# Side-chain swaps in a minibinder against a PA2169 family protein

The binder covers a helical stretch of its target, a PA2169 family four-helix-bundle protein. On this surface, isoleucines, a tyrosine and a methionine lie among small residues and positively charged side chains.

Target sequence: MTNQTVKVDKVTDVIKVLRAGVDFYGEASKAISDQKIKRFFMQMIKTRQMAVKQLQSFAVLEKGEMETGESTAVKIRQSYTKIKAAMTSDKAHTYVDQLEEVEDKTLISLDDAIKASEGYDCHNALLKVRLVIQTCHDDMKALQNATA

Starting minibinder, 72 residues: QSDEDTKKLVKLMEEVAKKAGVEFTDEHKELLKRYFARVPNKKEFMKPLEKLMKEAKSEKDVVNKILKKLKQ

Predicted starting complex, target first:
């Protein structure tokens, strides 16, 4: 039996996007007043935290430590959104609009990792996370349309 | 644009710059105030920021690009 090296860079890229998303949803939740949307953002946080937990074992196995970094692109988008929200009266739509883009980026990152993980132990875990995040994306898209 | 909106914007940009590790000087504050007063509305203020966000390579890069734009 041959142990194959995990494609850790692609898995850690996904973890970084998920982790940055947790921070972004947290800021968004604090910035808006709509209680239904706040609860939805908190559910997105829990979902992303569970996904991170499922993937961190592969980072630990391959590089000896958990991935604690965050996606630079998502952090940039978060800073932009904070500024934009301060300039608009519709803070909820402003955050929802930008978080839908984060959901798009998360699916892209997962697809890249799934493609690179063929034949590696992390492949099935990435597929399972992908299914869950697809639901998150679709729900955010619906909310984006409903708040437009 | 109210004086309170301007103070709020300046404070926010200072916080963003600090998190990005970029110095936000009194000169930068004055440039930001002048730029914000000059644009016709808040949407025109935000248009160039969206483009800078898409082109940026880091949080520091975003802030530096914003500061460079203020000097134009």
């Amino acid at each position: 039996m041959t142990n194959q090296t995990v494609k850790v860079d692609k898995v850690t890229d996904v973890i970084k996007v998920l982790r940055a998303g947790v921070d972004f949803y947290g800021e968004a939740s604090k910035a808006i007043s709509d209680q239904k949307i706040k609860r939805f953002f908190m559910q997105m946080i829990k979902t992303r935290q569970m996904a991170v937990k499922q993937l961190q074992s592969f980072a630990v196995l391959e590089k000896g430590e958990m991935e604690t970094g965050e996606s630079t692109a998502v952090k940039i988008r978060q800073s932009y959104t904070k500024i934009k929200a301060a300039m608009t009266s519709d803070k909820a739509h402003t955050y929802v609009d930008q978080l839908e883009e984060v959901e798009d980026k998360t699916l892209i990152s997962l697809d890249d990792a799934i493609k690179a993980s063929e034949g590696y132990d992390c492949h099935n875990a990435l597929l399972k996370v992908r299914l869950v995040i697809q639901t998150c994306h679709d729900d955010m898209k619906a909310l984006q349309n409903a708040t437009a | 644009q109210s004086d309170e909106d301007t103070k709020k914007l300046v404070k926010l940009m200072e916080e963003v710059a600090k998190k990005a590790g970029v110095e936000f000087t009194d000169e930068h504050k004055e440039l930001l105030k002048r730029y914000f007063a000059r644009v016709p509305n808040k949407k025109e203020f935000m248009k160039p920021l969206e483009k800078l966000m898409k082109e940026a390579k880091s949080e520091k890069d975003v802030v530096n690009k914003i500061l460079k734009k203020l000097k134009q």

All structures here are computed, and every effect on binding is a prediction that no experiment has tested. Each trial makes one swap in the parent sequence, meaning the best binder design so far.

## Trial 1: F45V

F45, in binder helix 3, rests against target M87. Can a smaller hydrophobic residue do the same job?

Result: The modelled interface deteriorates, so F45 stays. Valine finds no lasting contact, probably for lack of reach, and the binder shifts. Among other changes, binder E50 gains a salt bridge to target K84, while binder M13 leaves target I83.

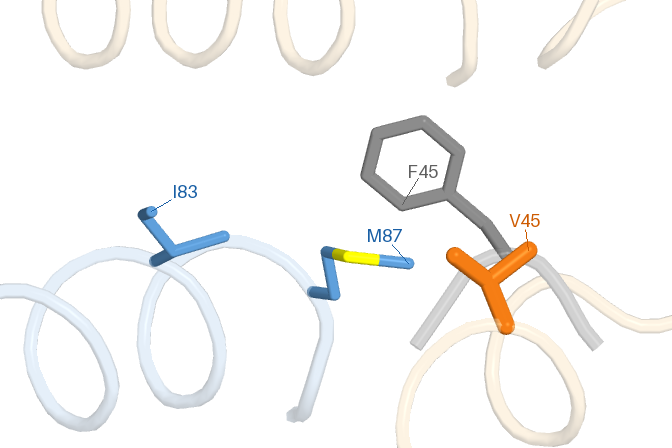
F45V near target I83 and M87, with the old side chain gray, the new one orange and target residues blue. Each close-up shows one of several predicted models, with close polar atoms joined by dashes; the text follows the consensus of the predictions, so the two can differ.

## Trial 2: K42Y

Binder K42, also in helix 3, lies against target M87. What happens with an aromatic ring here?

Result: The modelled interface deteriorates sharply, and K42 is kept. The binder cannot be placed reliably, so no contacts are available to explain why.

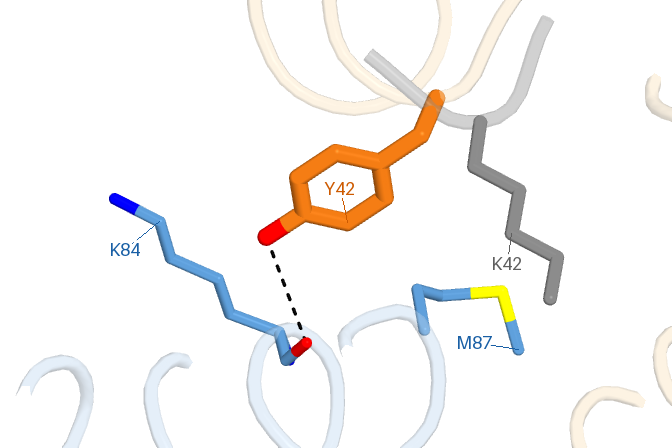
K42Y beside target K84 and M87.

## Trial 3: M46L

From helix 3, binder M46 reaches target Y80, I83, K84 and M87. How does branched leucine compare?

Result: The modelled interface is essentially unchanged, and the parent sequence keeps M46. Leucine touches only target K84 and M87, which seems sufficient in this background.

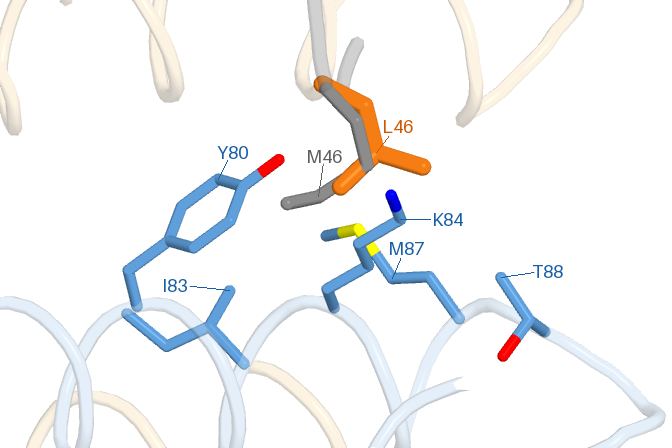
M46L among target Y80, I83, K84, M87 and T88.

## Trial 4: E15M

E15, in binder helix 1, forms a salt bridge with target K82. What follows when methionine removes the charge?

Result: The modelled interface holds steady, and the swap is not adopted. Methionine only grazes target K82, suggesting that the salt bridge contributes little here.

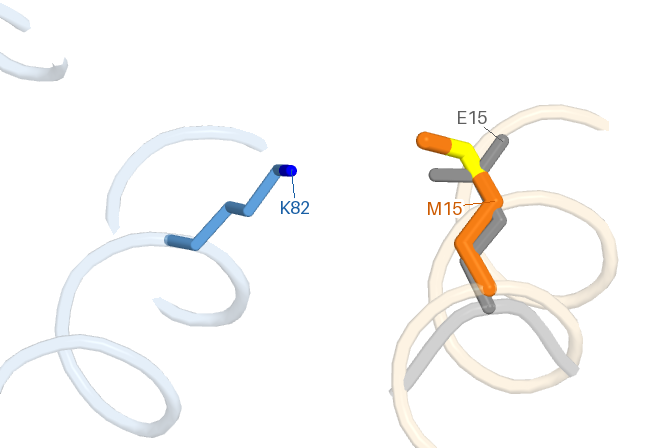
E15M beside target K82.

## Trial 5: E15W

Suppose the same glutamate, the partner of target K82, becomes tryptophan. What then?

Result: The modelled interface deteriorates, leaving E15 in place. No dependable binding arrangement emerges. Since uncharged methionine is tolerated, the ring's bulk is a likelier cause than the lost charge.

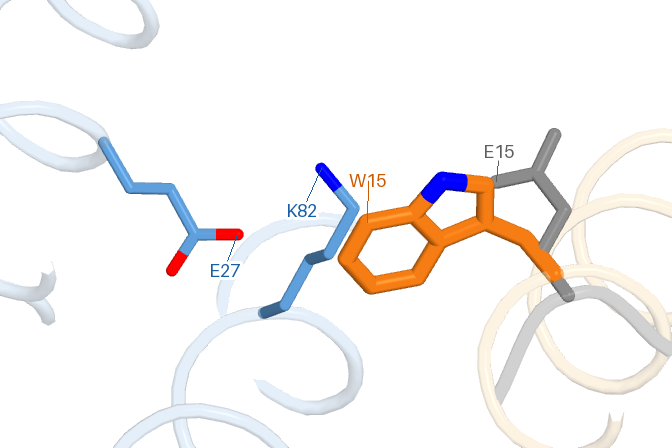
E15W with target E27 and K82.

## Trial 6: L49I

Binder L49, in helix 3, leans on target Y80. Does it matter that isoleucine branches closer to the backbone?

Result: The modelled interface improves, and L49I enters the parent sequence. Isoleucine only brushes target Y80 and I83, so the contacts do not explain the gain. Its shape may let neighbouring side chains settle better.

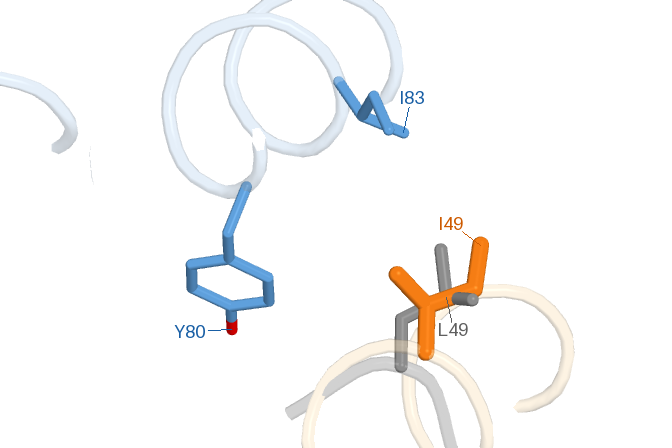
L49I near target Y80 and I83.

## Trial 7: K42M

Methionine resembles lysine in length and flexibility but has no charge. Can it replace binder K42 against target M87?

Result: The modelled interface deteriorates greatly, and lysine stays. The binder's placement becomes uncertain, hinting that lysine supplies more than a nonpolar stem.

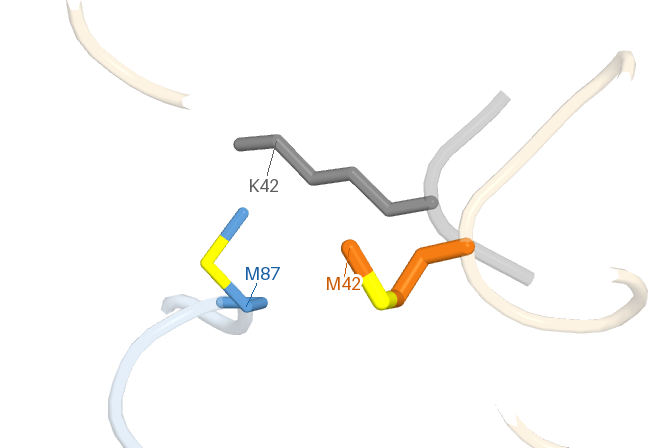
K42M beside target M87.

## Trial 8: F45T

What if binder F45, whose ring meets target M87, becomes small, polar threonine?

Result: A steep deterioration of the modelled interface rules the swap out. The complex has no trustworthy arrangement. As with valine, lost hydrophobic bulk may be responsible.

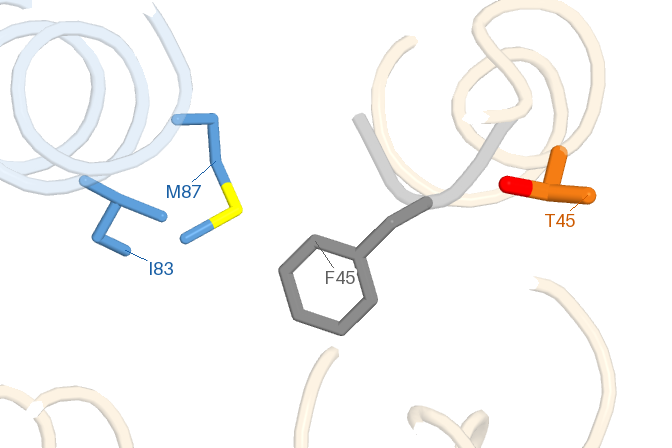
F45T overlaid on the parent's pose, with target I83 and M87.

## Trial 9: K42D

Aspartate shortens binder K42, next to target M87, and reverses its charge. How does that suit this lysine-rich surface?

Result: The modelled interface deteriorates severely, so K42 remains. No convincing placement is found. Any attraction to the target's lysines apparently cannot replace what the original side chain provides.

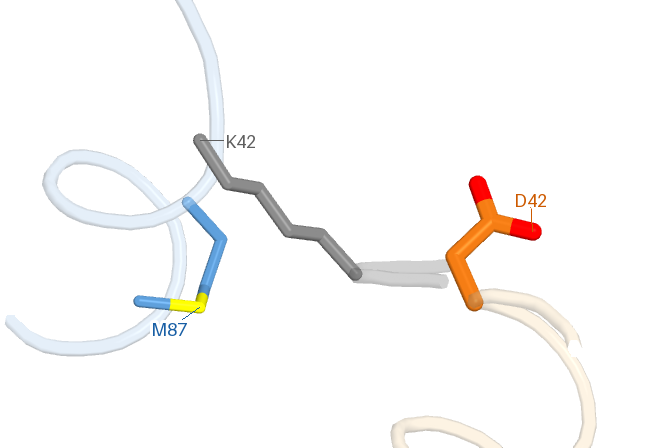
K42D overlaid on the parent's pose, with target M87.

## Trial 10: S58Q

S58 sits in a binder loop, in faint contact with target T72 and I76. What does the longer glutamine do?

Result: The modelled interface deteriorates markedly, and serine is retained. The binder's position is unresolved, perhaps because the loop needs a small residue to keep its shape or fit beside the target.

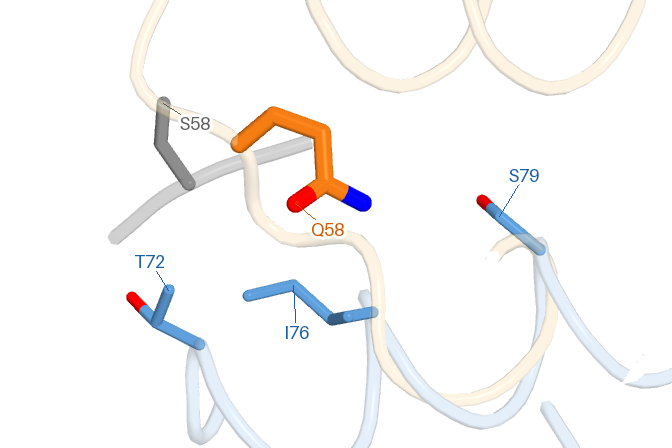
S58Q overlaid on the parent's pose, with target T72, I76 and S79.

## Trial 11: M46L

Binder M46 spans target Y80, I83, K84 and M87. How does leucine fare now that binder I49 sits a helical turn away?

Result: This time the modelled interface deteriorates, and M46 stays. Leucine again reaches only target K84 and M87, and binder K19 moves away from target K75. Losing target Y80 and I83 may cost more when binder I49 touches them so lightly.

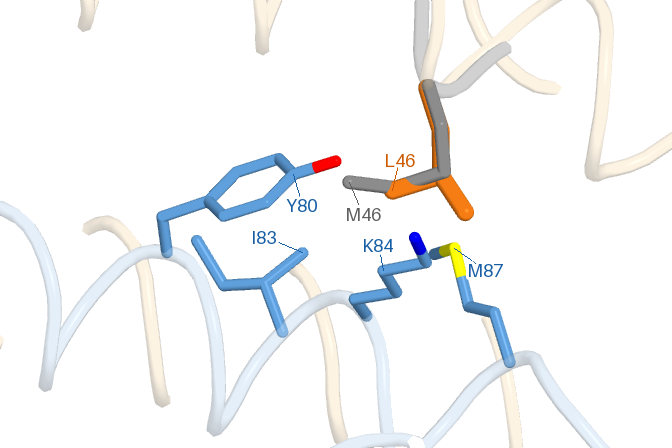
M46L among target Y80, I83, K84 and M87.

## Trial 12: K19M

In the parent sequence, K19 of helix 1 lies near target K75, another positive charge. What comes of making it neutral methionine?

Result: The modelled interface deteriorates heavily, and the swap is dropped. With no reliable placement, the cause is unclear. Lysine may serve the binder's own helix in a way that outweighs any repulsion.

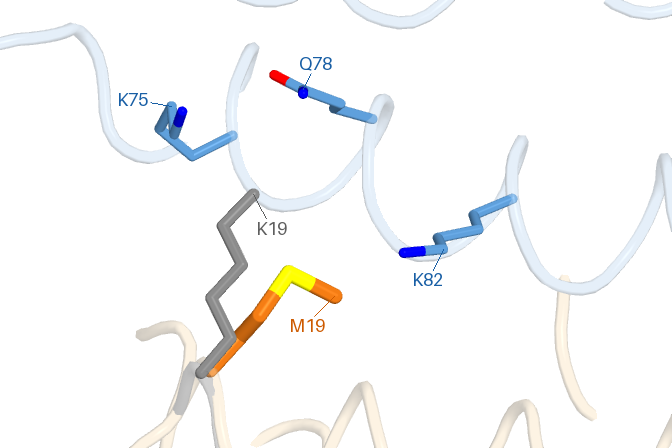
K19M overlaid on the parent's pose, with target K75, Q78 and K82.

## Trial 13: E59W

E59, in binder helix 4, lies along target K75 and hydrogen-bonds to target S79. Can tryptophan take over?

Result: The modelled interface deteriorates sharply, so E59 is kept. Tryptophan touches and hydrogen-bonds to target S79 but leaves K75. Binder E15 loses its salt bridge to target K82, and binder K19 parts from target K75, suggesting that the ring displaces helix 1.

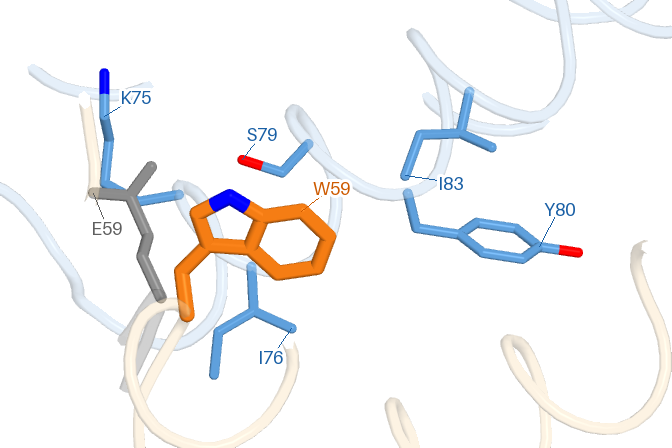
E59W with target K75, I76, S79, Y80 and I83.

## Trial 14: K42W

Tryptophan offers a broad face where binder K42 meets target M87. How does this exchange turn out?

Result: There is a large deterioration in the modelled interface, and K42 stays. The binder again lacks a credible position. Taken together, the swaps here suggest a need for lysine's long reach and positive tip.

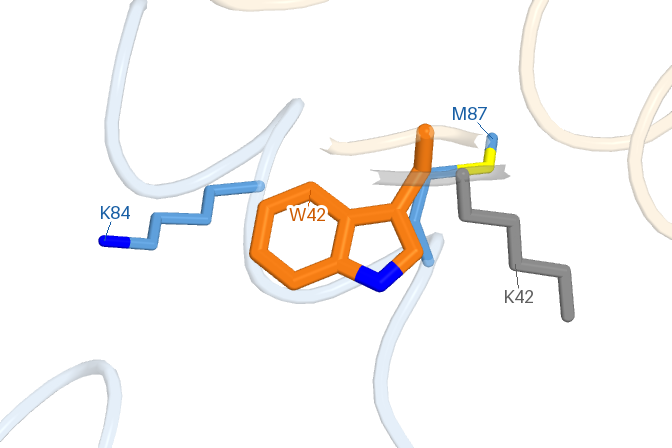
K42W beside target K84 and M87.

## Trial 15: F45K

Can lysine's long stem stand in for the ring of binder F45 against target M87?

Result: The modelled interface deteriorates greatly, and phenylalanine remains. The binding geometry is uncertain. Like valine and threonine, lysine probably fails to fill a space suited to a large hydrophobic group.

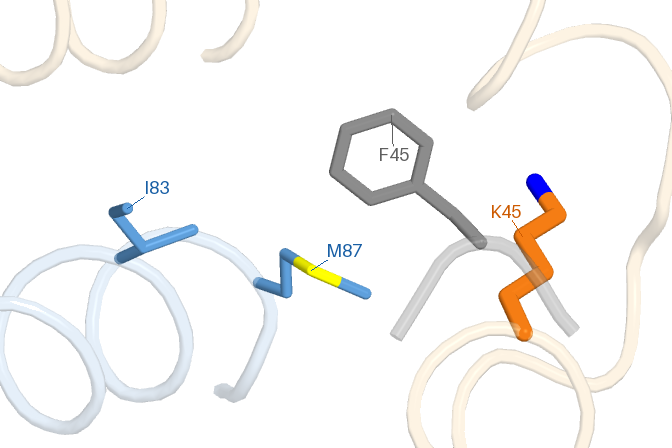
F45K near target I83 and M87.

## Trial 16: L12A

L12, in binder helix 1, presses against target K82 and I83. What happens when it is trimmed to alanine?

Result: The modelled interface improves greatly, and L12A joins L49I in the parent sequence. Alanine only skims target K82, I83 and A86, but binder E15 and V16 now settle against target K82. The smaller residue likely lets the helix approach more closely.

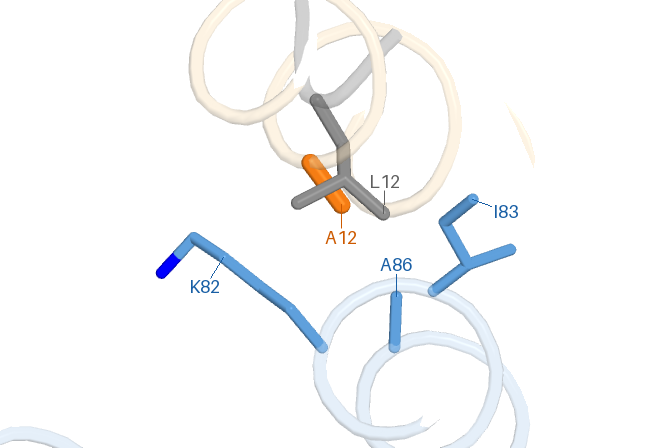
L12A near target K82, I83 and A86.

## Trial 17: V62F

Binder V62, in helix 4, contacts target I76. How does the site respond to the much larger phenylalanine?

Result: The modelled interface improves, and V62F is carried forward. The ring meets target I76, S79, Y80 and I83, apparently filling unused space. Binder K42 gains a hydrogen bond to the backbone of target M87, while binder I49 and M53 gain contact with target Y80 and R77, respectively.

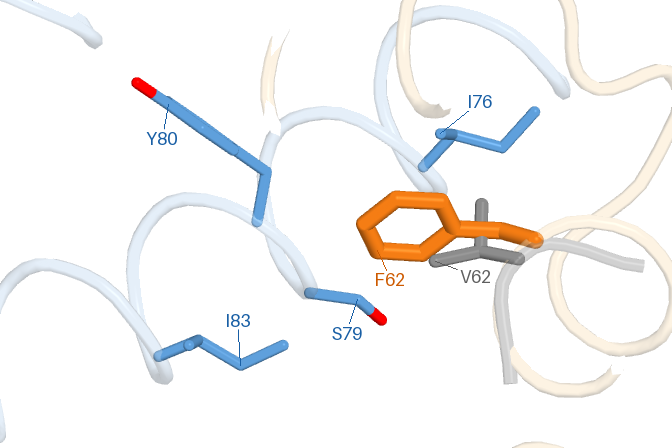
V62F among target I76, S79, Y80 and I83.

## Trial 18: E59L

Binder E59 still touches target K75 and hydrogen-bonds to target S79. What does nonpolar leucine change?

Result: The modelled interface fares about the same, and the parent sequence keeps E59. Leucine contacts target I76 instead, while binder A56 loses that residue and binder F62 loses target I83. The gains and losses may cancel.

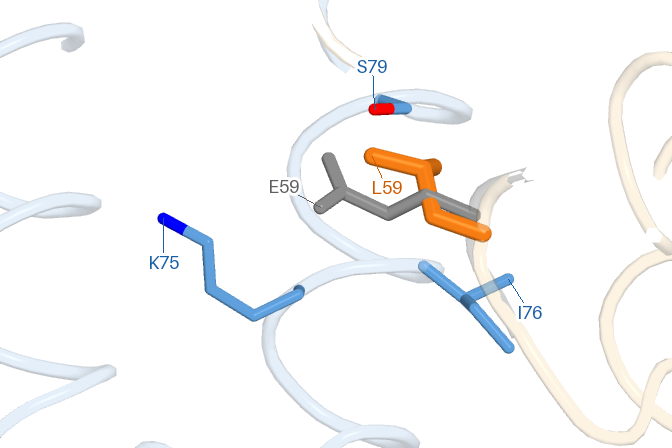
E59L with target K75, I76 and S79.

## What the target wants from a binder

The best design combines L12A, L49I and V62F. Its modelled interface is greatly improved over the start and is predicted with confidence.

Final sequence: QSDEDTKKLVKAMEEVAKKAGVEFTDEHKELLKRYFARVPNKKEFMKPIEKLMKEAKSEKDFVNKILKKLKQ

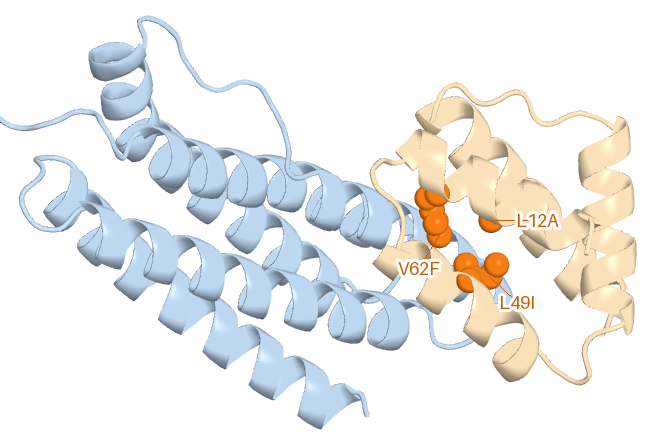
The final complex, with the target pale blue, the binder pale orange and the side chains changed by L12A, L49I and V62F as orange spheres.

The predictions favor a largely hydrophobic binder face over target I76, Y80, I83 and M87. Binder L9, F36, K42 and F45 gather around target M87, with lysine preferred at 42 and a large hydrophobic ring at 45. Flexible binder M46 links that cluster to target Y80 and I83. Binder I49, M53 and aromatic F62 extend the cover from target Y80 toward I76.

Elsewhere on the binder, the models favor small alanine at 12, which appears to let E15 and V16 lie against target K82. They also favor keeping lysine at 19 and serine at 58. The glutamates at 15 and 59 make polar contacts, although methionine and leucine, respectively, do about as well.

The predictions argue against tryptophan at binder positions 15 and 59, small or charged residues at 45, leucine at 46 alongside I49, and every tested replacement for K42.